# Nanobody edits at the terminal surface of a bacterial PIN-domain protein

The nanobody covered a largely nonpolar surface formed by the target's C-terminal helix and tail, its N-terminal methionine and neighbouring loops. The target was a bacterial PIN-domain protein, annotated as a predicted nucleic acid-binding protein. All structures and effects on binding were computed, and none was measured.

Target sequence: MKVLCDTNVLLDLFLEREPFFENSSQVVGLAEQGKIDGWICGTTVTTIFYLLEKALSRTEAEKNVGKLLKIYHVANVNRVILEGALTNGFRDYEDGVLYQSAIHANLEAIITRNQKDFTKSTLPVYSPSEFLHATDVL

Starting nanobody, numbered sequentially rather than by an antibody scheme: QLQLVESGGGLVQAGGSMRLSCAASGTANIFVVGWHRQAPGKQRELVAKIMGGATTYDDSVKGRFTISRDNTKNTVYLQMNSLKVEDTAVYYCAALDPENILKAYWGQGTQVTVSS

In silico complex, binder last:
Amino acid sequence: MKVLCDTNVLLDLFLEREPFFENSSQVVGLAEQGKIDGWICGTTVTTIFYLLEKALSRTEAEKNVGKLLKIYHVANVNRVILEGALTNGFRDYEDGVLYQSAIHANLEAIITRNQKDFTKSTLPVYSPSEFLHATDVL
Amino acid sequence: QLQLVESGGGLVQAGGSMRLSCAASGTANIFVVGWHRQAPGKQRELVAKIMGGATTYDDSVKGRFTISRDNTKNTVYLQMNSLKVEDTAVYYCAALDPENILKAYWGQGTQVTVSS
């Protein structure tokens, strides 16, 4: 299953942000173990580097982005995707770009803790806890 | 709508082997697939699960049962070796559809009877 992981899910892991840290850690674990085909938007990579450098250090940002790129496929961001995000009805432009990148990569779902920000999505949108629970119950 | 059809059940002598098949209808890629069983008077229990490339087994079948997937046939198999009388049950296939993982799909079940 090809799944896009939202920027905040990854930040919750790298910055150990409670109460979200444990669920984000388990979702990343699914991708690392090959249980899901994990994807991130190209803008997510640059955003995480910037925020981790500010919050921690350049050395920590390099280390964590290096780990991220070993686990996740990167969905491209090109002109069509950037233009589509101007008209796709997303309130936050960055979320709109993330969505467009997922569509153009033929991804199957989005994992985010802010499901309300993705109401315009034609893809299924799951919280980390919903995704983990559904896959564990079966 | 996803449909699951189990086959390969029947009567087998203790110590014998049997392979169950779970065929998924349509062109949908199945995400998580589990084999469950229900013995007479007991609750349904998970036997084996496959998710992506990872497999999980109940302790009672570990080393004896093997779950595998053929994506070209959209089919999941349960190879059952060293069968015991306590493995007698109706075996059900269950799967998640990537388009809605909050709803599980179940097959009709196949009877496995292990005689001593």

In CDR1 of the starting nanobody, Phe31 lay against target Met1, Ile36, Phe131 and Thr135, and Val32 met target Leu138. In CDR2, Lys49 hydrogen-bonded to the backbone of target Thr135, while Met51 rested on target Leu30, Lys35 and Thr135. From CDR3, Ile101 spanned target Met1, Tyr126, Phe131 and Ala134 and made a backbone hydrogen bond to Tyr126. Each candidate was a single edit of the working design, the best sequence at that point, and was compared with it.

## CDR2 and the loop around target Lys35

G52P was predicted to impair binding severely. Binder Gly52 had only grazed target Gly34 and Lys35, and the proline candidate could not be placed reliably on the target. Glycine permits backbone angles that proline forbids, so the edit may have distorted the CDR2 turn.

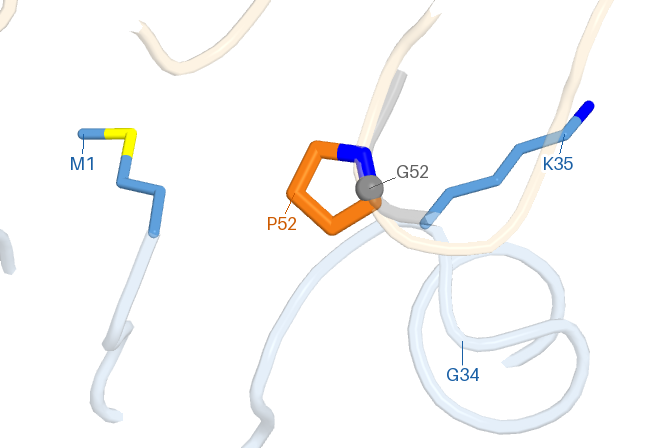
G52P laid onto the working design's pose, with the old side chain in gray, the new one in orange and target Met1, Gly34 and Lys35 in blue. Dashes in these pictures mark polar contacts in a single prediction; only those that persist from model to model count as bonds in the text.

The A54V candidate underperformed the starting sequence in silico by a wide margin. Binder Ala54 had rested against target Lys35, and valine added two methyl groups at that position. No dependable model of the complex emerged, and the original contact did not explain the loss.

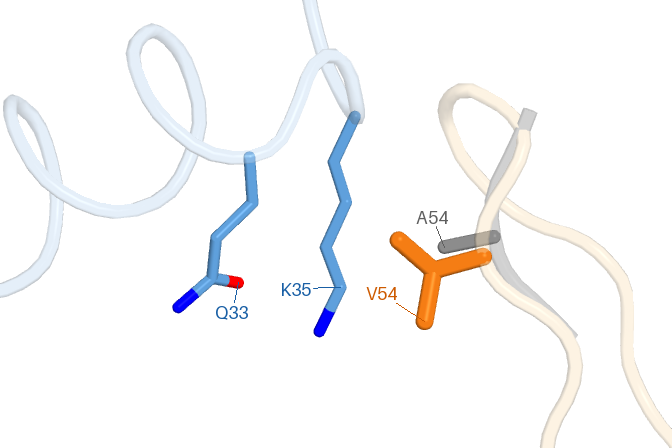
A54V overlaid on the working design's pose beside target Gln33 and Lys35.

## CDR3 beside target Tyr126

With N100L, the nanobody was predicted to bind far more weakly. Binder Asn100 had made only glancing contact with target Tyr126, and the leucine version had no well-defined binding mode. Leucine is similar in size but lacks the amide, which may have helped to shape CDR3.

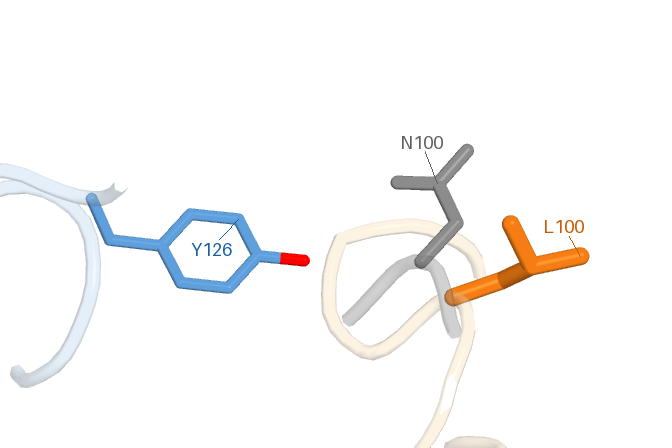
N100L superimposed on the working design's pose near target Tyr126.

## CDR1 and the target's C-terminal tail

V32I strongly impaired predicted binding. Binder Val32 had sat against Leu138, the target's last residue, and the isoleucine candidate yielded no trustworthy complex. Since the edit preserved both hydrophobicity and branching, the position appeared sensitive to even one extra carbon.

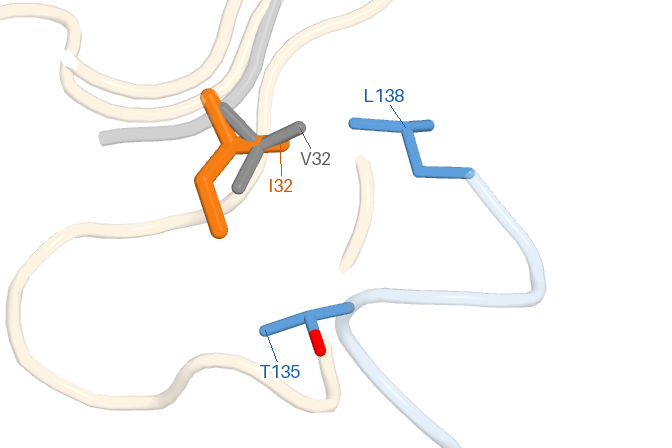
V32I laid onto the working design's pose next to target Thr135 and Leu138.

G34W also underperformed greatly in silico. The binder's Gly34 had just reached target Leu138, and with tryptophan there the nanobody's position became uncertain. A bulky indole probably needed more room than was available beneath the target's tail.

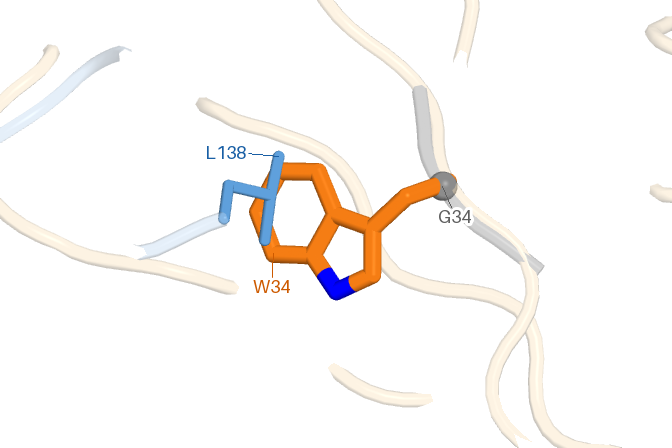
Binder edit G34W overlaid on the working design's pose with target Leu138.

The V32Y candidate was predicted to bind more weakly. Binder Tyr32 gave up valine's contact with target Leu138, lay instead against target Met1 and Thr135, and hydrogen-bonded to the backbone of target Lys35. Meanwhile, target Thr135 lost both its contact with binder Phe31 and its hydrogen bond from binder Lys49, and binder Met51 parted from target Leu30. The ring's new interactions apparently did not repay this disturbance, and the starting sequence remained the working design.

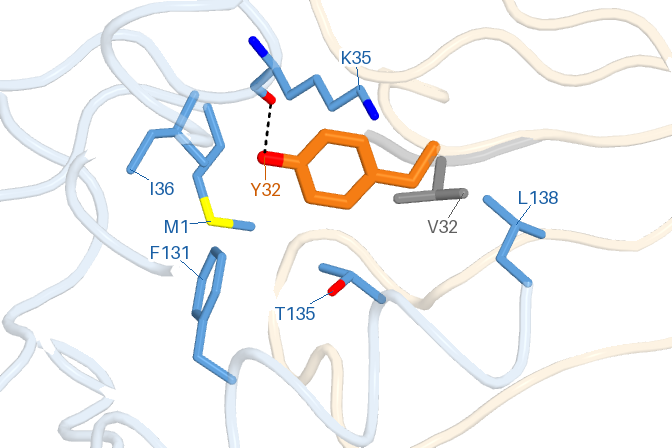
V32Y among target Met1, Lys35, Ile36, Phe131, Thr135 and Leu138.

## CDR3 between the target's termini

P98I was predicted to improve binding and was carried forward. Binder Pro98 had contacted only target Met1, whereas Ile98 kept that contact and also reached target Glu108. Elsewhere, binder Ala94 came to rest against target Leu138. Isoleucine projects farther than proline and can lie along the nonpolar parts of methionine and glutamate. Releasing the proline ring's constraint may also have let CDR3 settle more closely.

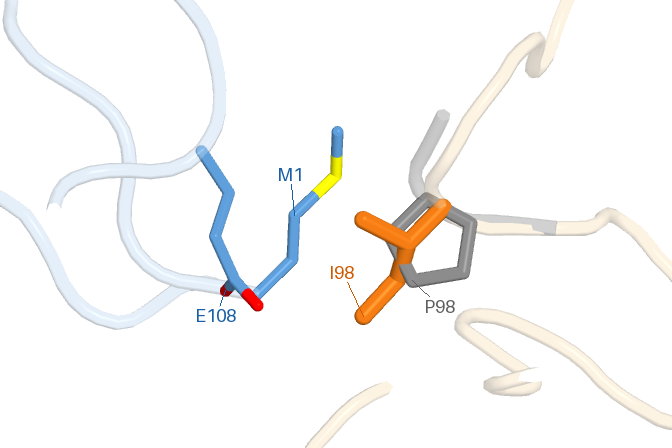
P98I with target Met1 and Glu108.

Added to this new working design, A94W was predicted to weaken binding sharply. The methyl group of binder Ala94 had fitted against target Leu138, but no credible arrangement was found for the tryptophan candidate. The large ring likely competed for the space that the target's leucine occupied.

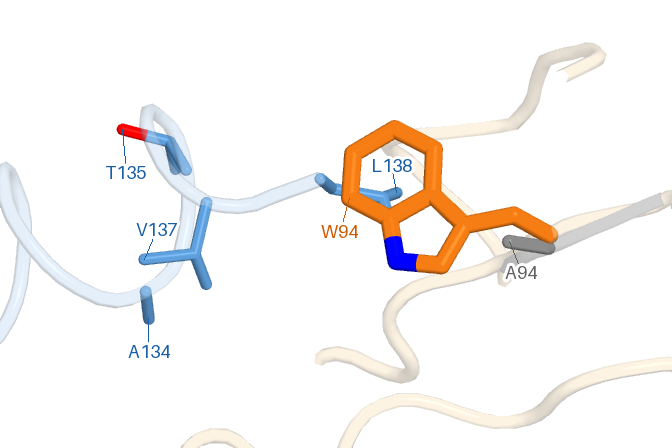
A94W superimposed on the working design's pose near target Ala134, Thr135, Val137 and Leu138.

A104V substantially underperformed the working design in silico. Binder Ala104 had brushed target Leu138, and valine added only a faint contact with target Val137. Binder Ala94 also lost its contact with Leu138, suggesting that the added bulk shifted the tail without providing useful packing in return.

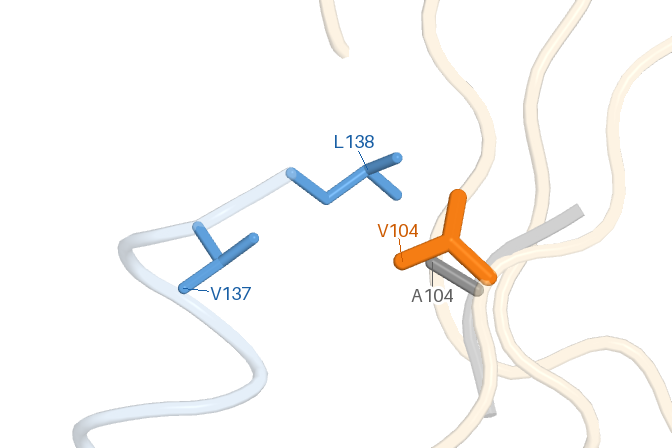
A104V beside target Val137 and Leu138.

## CDR1 and CDR2 around the target's terminal helix

V32I, now tested alongside P98I, was again predicted to bind much more weakly. Binder Ile32 still met target Leu138. Binder Leu96 gained a contact with target Val137, and binder Ile98 and Glu99 formed backbone hydrogen bonds to target Tyr126. However, binder Phe31 and Leu96 both left target Thr135, and binder Ala94 left Leu138. The original fit around the end of the helix seemed to matter more than the added hydrogen bonds.

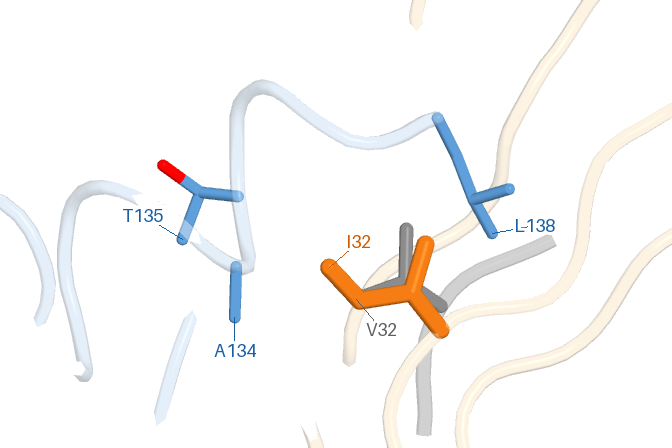
V32I with target Ala134, Thr135 and Leu138.

A54V, now tested alongside P98I, outperformed the working design in silico and was retained. Binder Val54 lay against target Lys35 as alanine had, with no contacts gained or lost elsewhere. Valine may have covered more of the lysine's hydrocarbon stem. The same edit had fared very poorly in the starting sequence, so its predicted benefit appeared to depend on P98I, for reasons the contacts did not reveal.

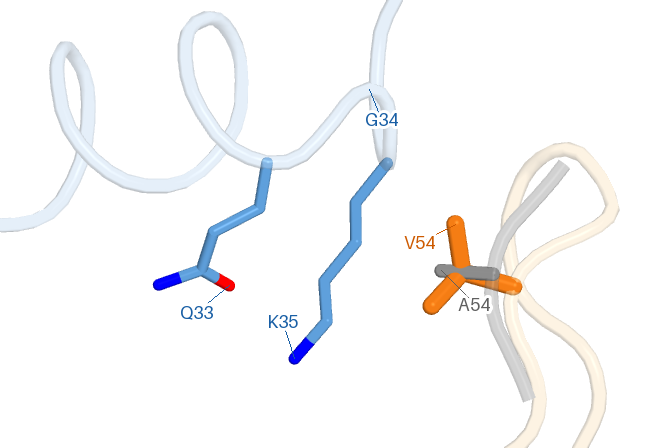
A54V next to target Gln33, Gly34 and Lys35.

## The tip of CDR3

In the working design carrying P98I/A54V, N100S was predicted to impair binding greatly. Binder Asn100 had only skimmed target Tyr126, yet the serine candidate gave no convincing complex. A smaller polar side chain apparently could not stand in for asparagine.

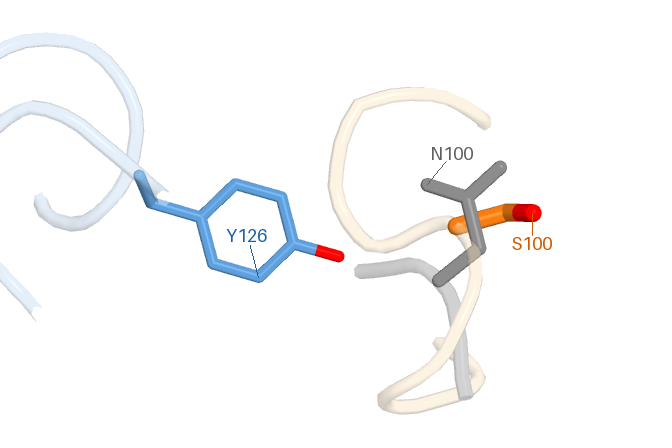
N100S beside target Tyr126.

N100P likewise produced far weaker predicted binding, and no reliable placement was obtained. Proline removed both the side-chain amide and the backbone NH of binder Asn100. With leucine, serine and proline all disfavored, a role for asparagine in the loop's conformation seemed more plausible than any effect of its slight contact with target Tyr126.

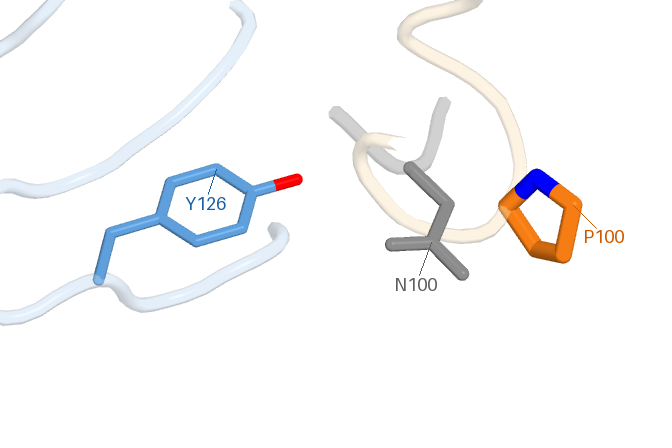
N100P laid onto the working design's pose near target Tyr126.

## Hydrophobic contacts around target Thr135

The F31I candidate underperformed heavily in silico. Binder Phe31 had bridged target Met1, Ile36, Phe131 and Thr135, and the complex could not be modelled with confidence once it was replaced. Although hydrophobic, the smaller, branched isoleucine presumably could not span this patch as the flat aromatic ring had.

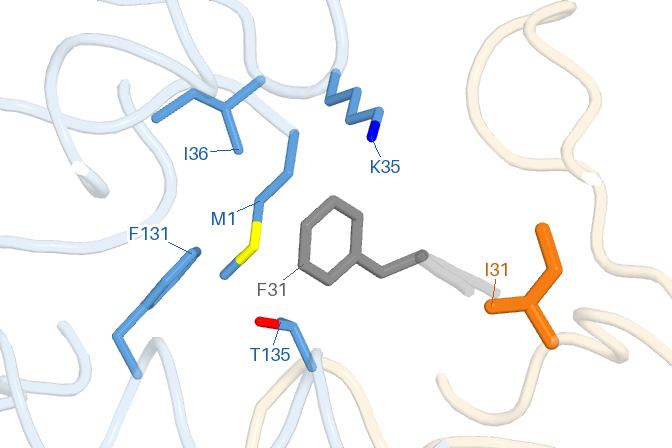
F31I overlaid on the working design's pose among target Met1, Lys35, Ile36, Phe131 and Thr135.

L96V was predicted to make binding much weaker. Binder Leu96 had covered target Ala134, Thr135 and Leu138, whereas valine met only Val137 and Leu138. Binder residues 98 to 100 gained backbone hydrogen bonds to target Tyr126, but binder Met51, Ile101 and Leu102 lost their contacts with target Leu30, Met1 and Tyr126, respectively. Shortening this central side chain appeared to rearrange the wider interface at the expense of nonpolar packing.

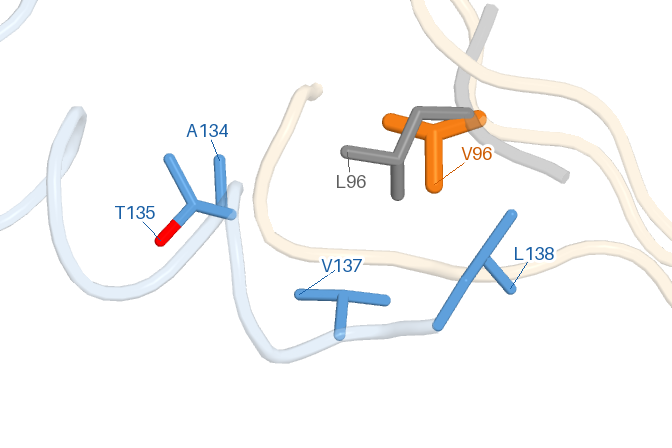
L96V with target Ala134, Thr135, Val137 and Leu138.

## The interface as a whole

The best design overall carried A54V/P98I. It was predicted to bind far more tightly than the starting nanobody, although its interface was modelled with only moderate confidence.

Final sequence: QLQLVESGGGLVQAGGSMRLSCAASGTANIFVVGWHRQAPGKQRELVAKIMGGVTTYDDSVKGRFTISRDNTKNTVYLQMNSLKVEDTAVYYCAALDIENILKAYWGQGTQVTVSS

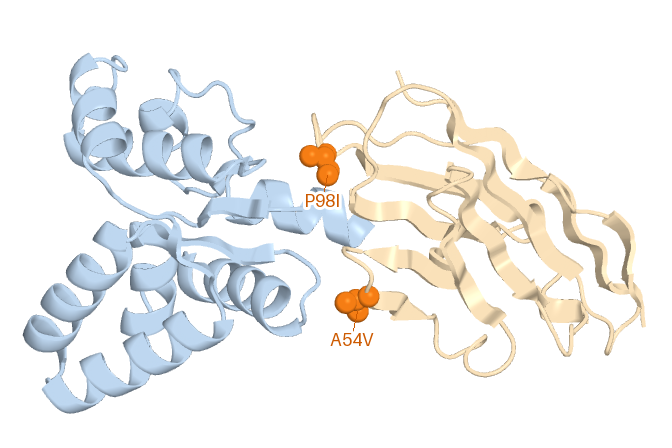
The final complex, with the target in pale blue, the binder in pale orange and the A54V/P98I side chains as orange spheres.

The predictions favored a closely fitted, mainly hydrophobic binder surface. Its core was an aromatic Phe31 and an aliphatic Ile101 over target Met1 and Phe131, with Leu96 reaching target Ala134, Thr135 and Leu138. Binder Met51 and Leu102 extended the packing, and binder Lys49 donated hydrogen bonds to the backbone of target Thr135 and Leu138. Positions 49, 51, 101 and 102 were never edited, so their roles rested on modelled contacts alone. The gains came from branched aliphatic side chains: Ile98 against target Met1 and Glu108 and, once that was present, Val54 against target Lys35.

Around target Leu138, the predictions favored keeping binder Val32, Gly34, Ala94 and Ala104 small, as every enlargement tried there underperformed. They also argued against shrinking binder Phe31 or Leu96, and against replacing binder Gly52 or Asn100 merely because they made little contact. Extra hydrogen bonds were not favored when they came with a loss of packing around target Thr135.